A helical minibinder and its variants against a DUF721 domain protein

The starting design was a 64-residue minibinder that laid two helices against a largely helical surface of its target, a DUF721 domain-containing protein from Bacteroidales. All structures and binding effects described here were computed, and none was measured.

Target sequence: MKKQEAQSIGEIISQLLKDQNLDVKLNETKLIKSWNSLLGDSVARYTTKLYIHNRILYVQLSSAVLRNELSMCRNMLIQRLNKYIGTEVITDIIFK

Starting binder sequence: MSELERLYEQALDAFRNKERSTLAELRRRGASPAYIRRRAREFRERYRGLQRIGEQILETEARL

Structure prediction before any mutation:
């Protein structure tokens, strides 16, 4: 019956890190889902892969013309997506 | 006045600068007038595509 009345500092820190990591993954999922509503069906139809790694959104497109046009809007998209979520989820977008 | 509107204007300006420099380079290299006219038409079509995308991004900001 010892040490069970209070959580250790290590246990509290571990739980905080788990909660923060879950929040990050939930925000990433929400940002990815917002791509279709932000850009509409005509762009979503040409989006073949969409994922986040190391705070970079990777967007694979099957249209070279659309890829170039979206690349010109990179800064607009970063600002719009992060503002929708309410926190800075991504810092850059790579179109490929 | 919004940050998105300012970024949109920057994207439009960058596109027009790229169009201008590309067509000027084609003229310096002696590209045919017909080829240059075709490329200019392609730039205008892509400019309209850029406008539609940028305006859609701005419109979704207004909806919240």
């Amino acid at each position: 019956m010892k040490k069970q009345e209070a959580q250790s500092i290590g246990e509290i820190i571990s739980q905080l890190l788990k909660d923060q990591n879950l929040d990050v993954k939930l925000n990433e999922t929400k940002l990815i889902k917002s791509w279709n509503s932000l850009l509409g069906d005509s762009v979503a139809r040409y989006t073949t892969k969409l994922y986040i790694h190391n705070r970079i959104l990777y967007v694979q497109l099957s249209s070279a013309v659309l890829r170039n046009e979206l690349s010109m809007c990179r800064n607009m998209l970063i600002q719009r997506l992060n503002k929708y979520i309410g926190t800075e989820v991504i810092t850059d977008i790579i179109f490929k | 006045m919004s940050e998105l509107e300012r970024l949109y204007e920057q994207a439009l300006d960058a596109f027009r600068n790229k169009e201008r420099s590309t067509l000027a380079e084609l003229r310096r290299r002696g590209a045919s007038p017909a080829y240059i006219r075709r490329r200019a038409r392609e730039f205008r079509e892509r400019y309209r595509g850029l406008q539609r995308i940028g305006e859609q991004i701005l419109e979704t900001e207004a909806r919240l």

On the binder's first helix, Leu4, Leu7 and Tyr8 gathered around target Met76, while Phe15 rested on target Met72. On the second, Leu50, Ile53 and Ile57 covered a nonpolar stretch of the target that included Met72, Leu70, Leu39 and Leu77. Further along, binder Gln56, Thr60 and Glu61 made polar contacts. Each step was judged against the reference, meaning the best design up to that point.

The first step changed binder isoleucine 57 to leucine, where the isoleucine had touched target Leu39, Met76, Leu77 and Arg80. Here the change raised predicted binding, and the variant became the reference. Leu57 kept these partners except Leu39. Elsewhere, binder Ile53 gained contact with target Glu69, and binder Leu58 lost contact with target Met76. Leucine branches further from the backbone and favors helices more than isoleucine does, and either property may have helped.

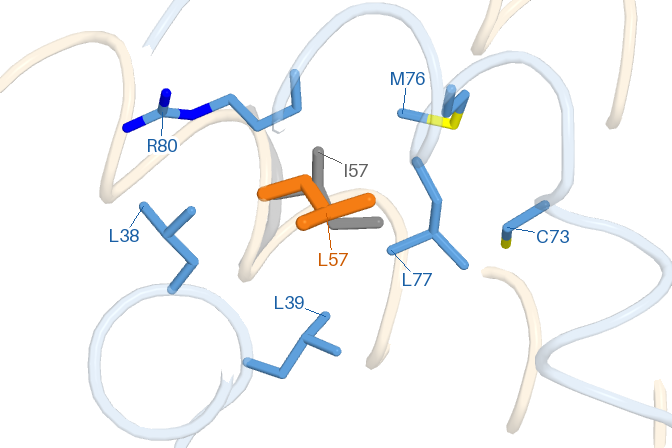
Isoleucine 57 to leucine, with the old side chain in gray, the new one in orange, and target residues including Leu39, Met76, Leu77 and Arg80 in blue. Throughout, dashed lines are the polar contacts of just the one model drawn; the discussion ignores those that don't recur across predictions.

The second step changed tyrosine 8 to leucine in the binder's first helix, replacing a ring that lay against target Met76. The variant's modelled grip on the target loosened greatly, and Tyr8 stayed. No reliable bound arrangement emerged, which suggested that a nonpolar side chain alone could not stand in for tyrosine.

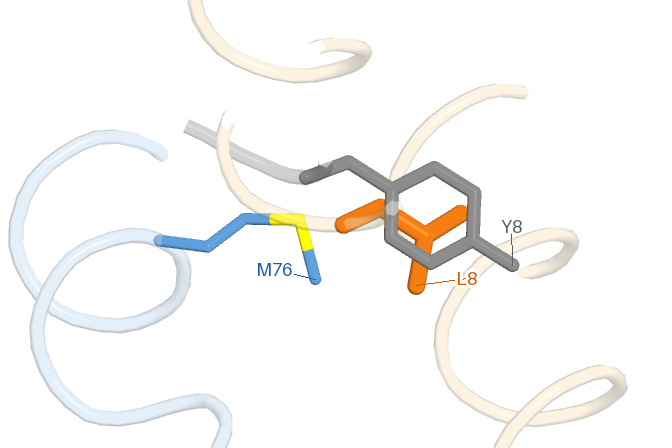
Tyrosine 8 to leucine, beside target Met76.

The third step changed binder isoleucine 53 to valine. In the reference, this second-helix residue sat against target Glu69, Leu70 and Cys73. Given valine, binding was expected to diminish, and the change was set aside. The new contacts were uncertain, but valine is one carbon smaller and probably filled the space among those residues less well.

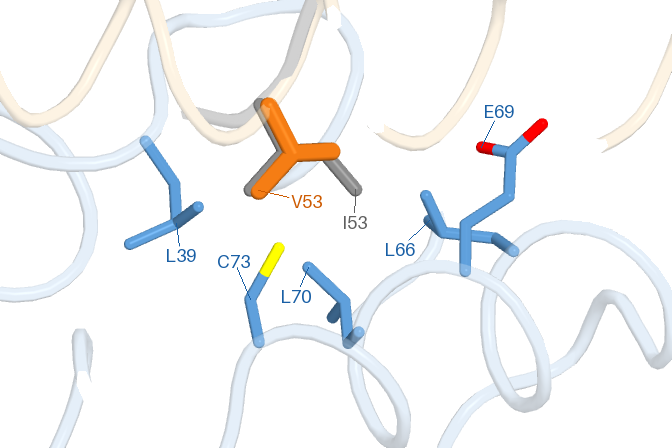
Isoleucine 53 to valine, near target Glu69, Leu70 and Cys73.

The fourth step changed arginine 46 to methionine in the binder's second helix. The arginine had leaned on target Val65 and Glu69, forming a salt bridge with the latter. Here methionine sharply lowered predicted binding, and the reference stood. The variant could not be placed with confidence. Methionine keeps a long, flexible chain, so the loss of arginine's charged, hydrogen-bonding tip was a plausible cause.

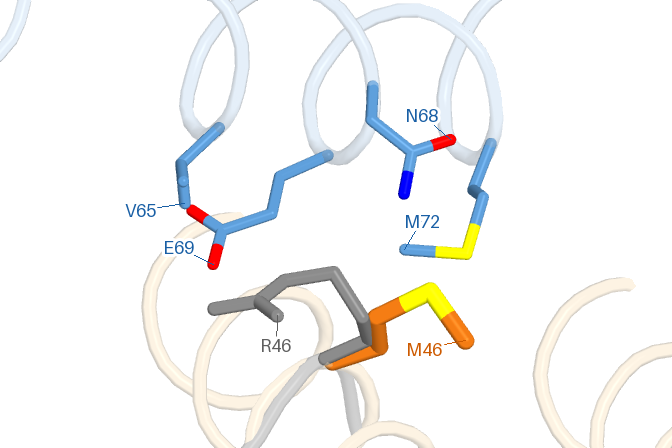
Arginine 46 to methionine, overlaid on the reference pose near target Val65, Glu69 and Met72.

The fifth step changed the same arginine 46 to glutamate, reversing the charge beside target Val65 and Glu69. The computed grip of this variant loosened severely, so Arg46 was retained. There was no dependable structure to inspect, though repulsion from target Glu69 may have compounded the loss of the arginine.

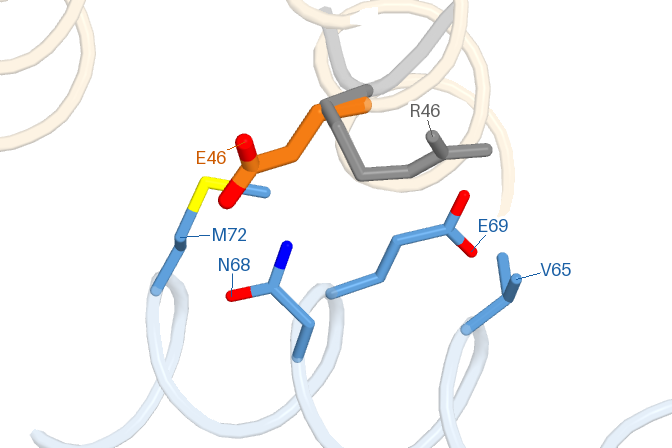
Arginine 46 to glutamate, overlaid on the reference pose near target Val65, Glu69 and Met72.

The sixth step changed binder leucine 7 to tyrosine, at a first-helix position touching target Asn75, Met76 and Gln79. Given tyrosine, the prediction was for diminished binding, and Leu7 remained. The ring reached the same target residues, but the salt bridge from binder Arg46 to target Glu69 disappeared. The bulkier side chain may have shifted how the binder sat without gaining a new partner.

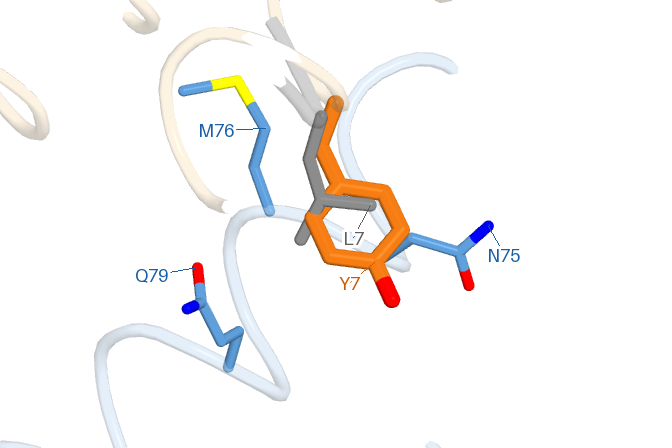
Leucine 7 to tyrosine, beside target Asn75, Met76 and Gln79.

The seventh step changed binder phenylalanine 15 to tyrosine, adding a hydroxyl to the first-helix ring that rested on target Met72. Here the change kept predicted binding about steady, and the reference was not replaced. Tyr15 also rested on Met72, and its hydroxyl apparently neither contributed nor interfered much.

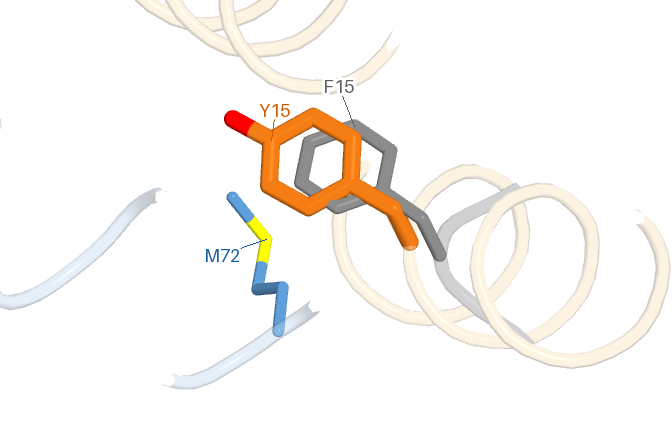
Phenylalanine 15 to tyrosine, beside target Met72.

The eighth step changed binder leucine 57 to valine, where the leucine met target Met76, Leu77 and Arg80. The variant's predicted grip became much looser, and Leu57 was kept. Its position on the target was unresolved. Valine is shorter and branches next to the backbone, so it probably could not reach as far into this largely nonpolar site.

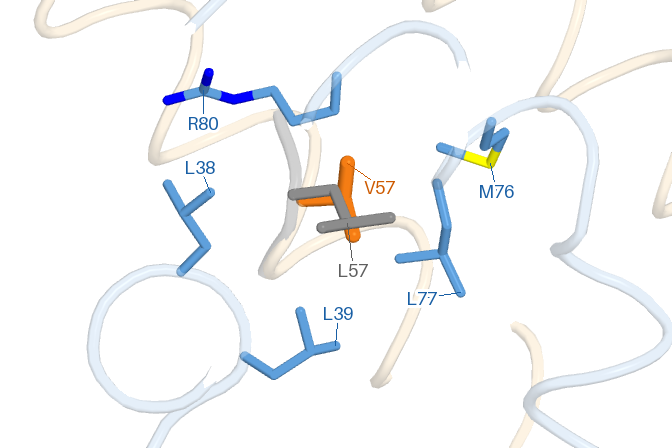
Leucine 57 to valine, among target Leu39, Met76, Leu77 and Arg80.

The ninth step changed arginine 52 to asparagine in the binder's second helix. This arginine had its own salt bridge with target Glu69. Given asparagine, expected binding was greatly diminished, and Arg52 stayed. No trustworthy complex was obtained, but a short, neutral amide cannot form that bridge and is also less suited to a helix, either of which could explain the loss.

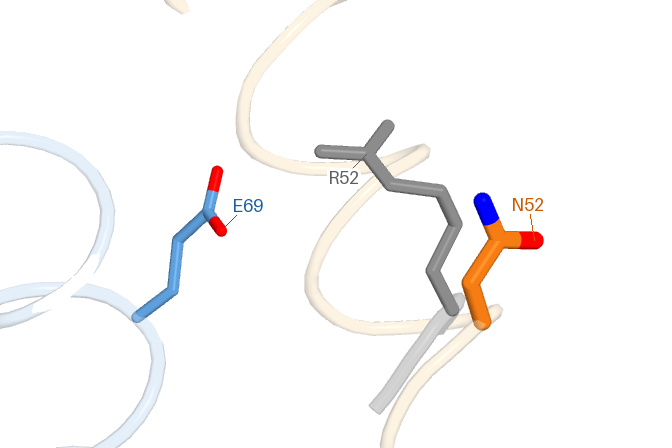
Arginine 52 to asparagine, beside target Glu69.

The tenth step changed binder leucine 7 to valine, at the contact with target Asn75, Met76 and Gln79. Here valine lowered computed binding by a wide margin, leaving the reference in place. The variant had no well-defined bound position. Together with the tyrosine result, this suggested that the site favored leucine's particular size and shape.

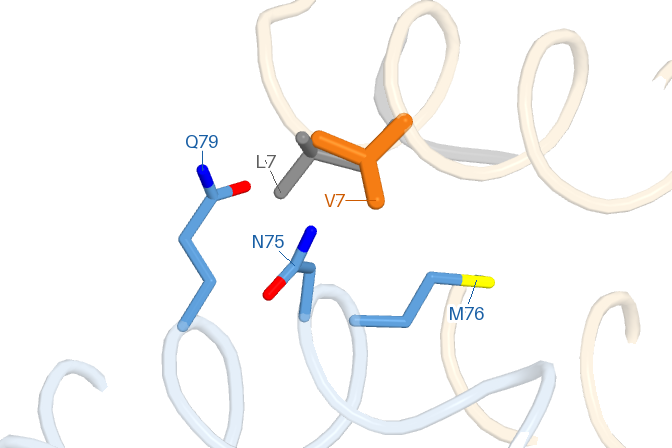
Leucine 7 to valine, beside target Asn75, Met76 and Gln79.

The eleventh step changed binder tyrosine 8 to phenylalanine, keeping the ring that touched target Met76 and removing only its hydroxyl. The modelled grip loosened greatly, and the change was dropped. The complex could not be reliably modelled. The hydroxyl therefore seemed to matter, although the contact with Met76 did not explain why.

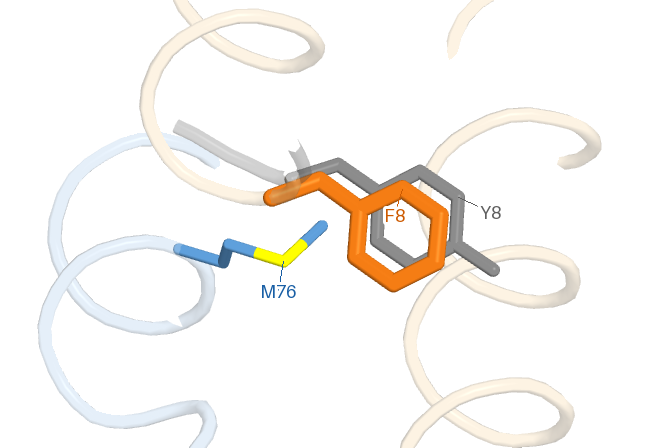
Tyrosine 8 to phenylalanine, beside target Met76.

The twelfth step changed binder glutamine 51 to arginine, at a second-helix position with no consistent contact to the target. Given arginine, binding was expected to improve, and the variant, carrying Arg51 and Leu57, became the reference. Arg51 made no lasting target contact either, so the contacts did not account for the gain. An indirect effect on helix stability or overall charge was possible.

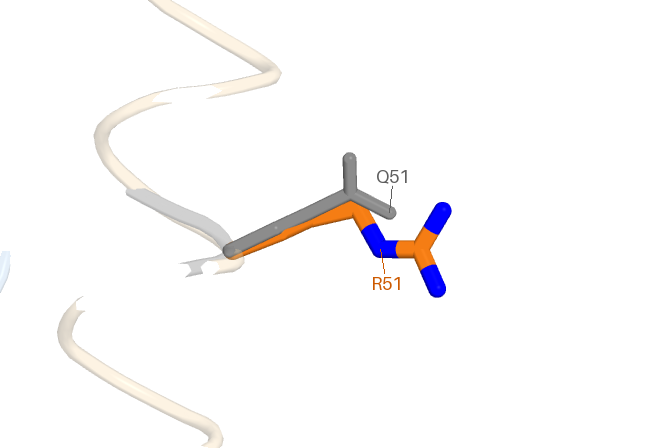
Glutamine 51 to arginine, with no target residue close enough to be drawn.

The thirteenth step changed binder glutamate 61 to serine, near the end of the second helix. The glutamate had touched target Arg80 and formed a salt bridge with target Lys83. Here serine lowered predicted binding, and Glu61 was retained. Ser61 still touched Arg80, but the bridge was gone, as was a hydrogen bond from binder Thr60 to target Arg80. This positively charged patch appeared to favor an acidic partner.

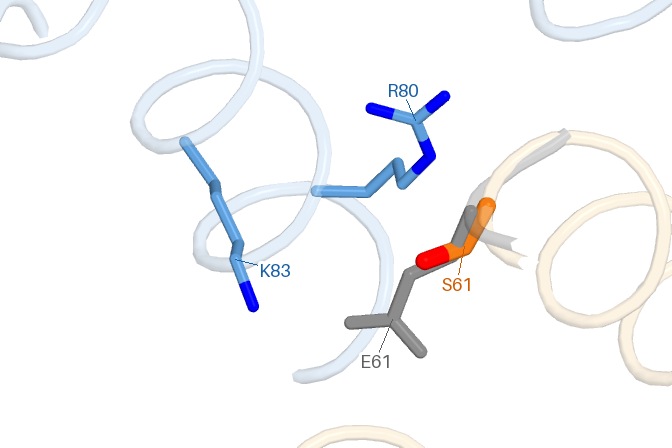
Glutamate 61 to serine, beside target Arg80 and Lys83.

The fourteenth step changed binder leucine 57 to methionine. In the current reference, the leucine lay against target Leu39, Met76 and Leu77. The variant's computed grip slackened greatly, so Leu57 stayed. Its contacts could not be established. Since methionine is also nonpolar, the site probably depended on leucine's branched shape as well as its hydrophobicity.

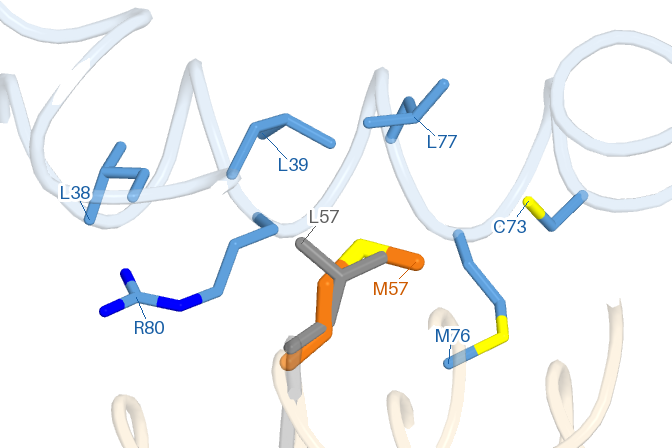
Leucine 57 to methionine, among target Leu39, Cys73, Met76 and Leu77.

The fifteenth step again changed binder leucine 7 to valine, now with Arg51 present and the leucine still touching target Asn75, Met76 and Gln79. Given valine, expected binding was once more greatly diminished, and the reference held. The bound arrangement was again uncertain, and Arg51 apparently could not compensate for the shorter side chain.

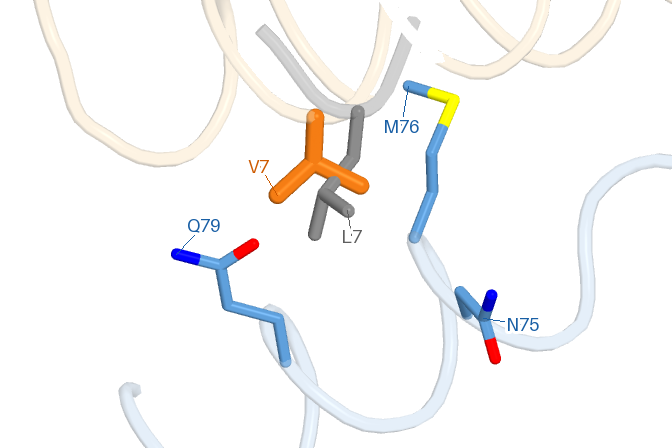
Leucine 7 to valine, shown with target Asn75, Met76 and Gln79.

The sixteenth step changed glycine 49 to aspartate in the binder's second helix, where the glycine only grazed target Glu69. Here aspartate steeply lowered predicted binding, and Gly49 was kept. No convincing complex resulted. A side chain at this spot may have crowded the interface, and its negative charge would be expected to repel Glu69.

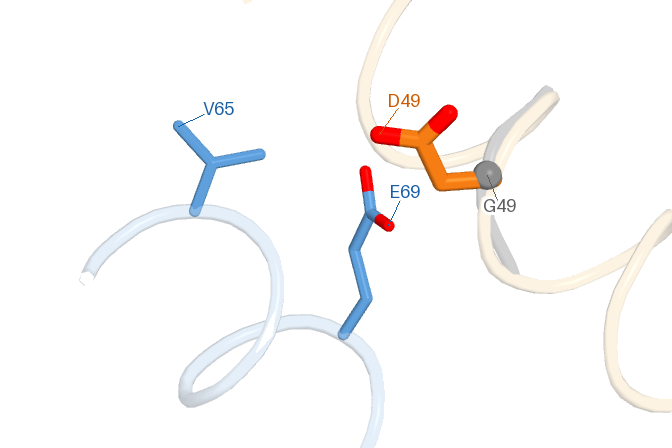
Glycine 49 to aspartate, overlaid on the reference pose near target Val65 and Glu69.

The seventeenth step changed binder phenylalanine 15 to leucine, replacing the ring on target Met72. The variant's predicted grip tightened, and it became the reference, with Leu15 joining Arg51 and Leu57. Leu15 kept the contact with Met72, while binder Arg46 came to rest on that methionine and gave up its salt bridge to target Glu69. The smaller side chain may have allowed a better fit around Met72. The result also implied that the value of Arg46 went beyond that one bridge.

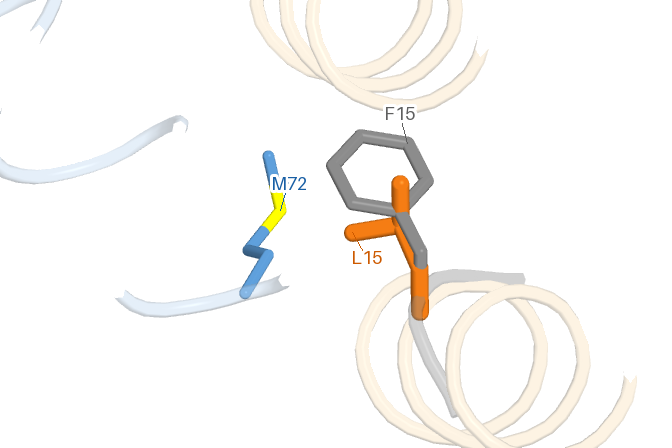
Phenylalanine 15 to leucine, beside target Met72.

The eighteenth step changed binder tyrosine 8 to isoleucine, at the contact with target Met76. Given isoleucine, the prediction was for far weaker binding, and the reference was unchanged. The variant could not be reliably positioned. Isoleucine offers neither ring nor hydroxyl, which fitted the inference that this position needed the whole tyrosine side chain.

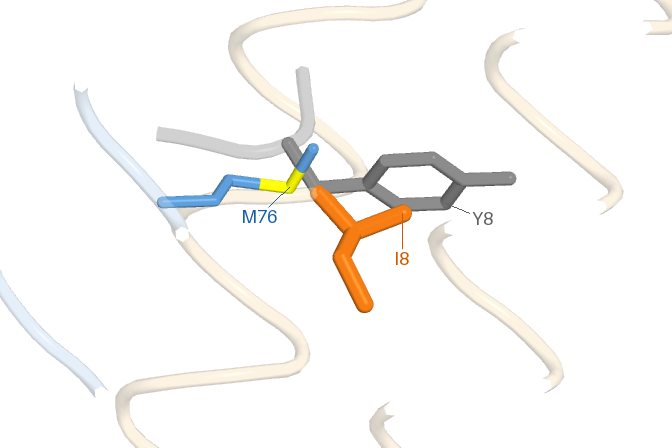
Tyrosine 8 to isoleucine, beside target Met76.

The best design overall came from the seventeenth step and combined phenylalanine 15 to leucine, glutamine 51 to arginine and isoleucine 57 to leucine. Its predicted binding was far better than that of the start, and its interface was modelled with confidence.

Final binder sequence: MSELERLYEQALDALRNKERSTLAELRRRGASPAYIRRRAREFRERYRGLRRIGEQLLETEARL

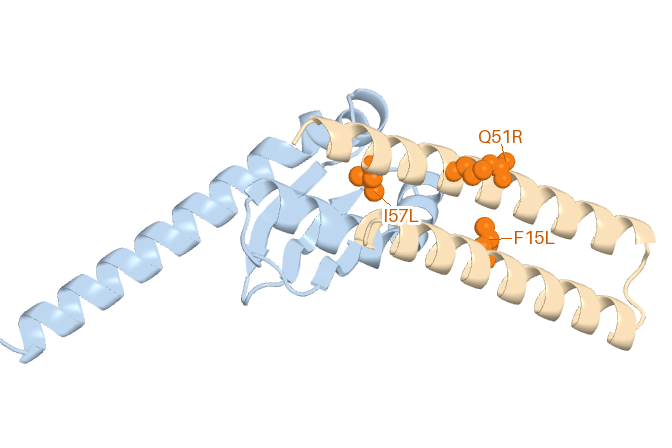
The whole final complex, with the target in pale blue, the binder in pale orange, and the changed side chains Leu15, Arg51 and Leu57 as orange spheres.

The predictions favored a binder that covered the target's nonpolar surface with closely fitted side chains. Around target Met76, this meant leucine at binder positions 7 and 57 and tyrosine at 8. Isoleucine at 53 suited target Leu70 and Cys73, and leucine at 15 suited target Met72 better than either aromatic residue. Binder Leu4 and Leu50 added to this packing, and Gln56 and Thr60 supplied hydrogen bonds, though these four were never varied.

Around that core, the predictions favored arginine at binder positions 46 and 52 near target Met72 and Glu69, glycine at 49, and glutamate at 61 opposite target Lys83. Arginine was also preferred at 51, without a steady contact. They argued against shortening residue 7, 53 or 57 to valine, placing tyrosine at 7 or methionine at 57, exchanging Tyr8 for a purely nonpolar residue, removing the charge at 46, 52 or 61, and bringing an acidic side chain close to target Glu69.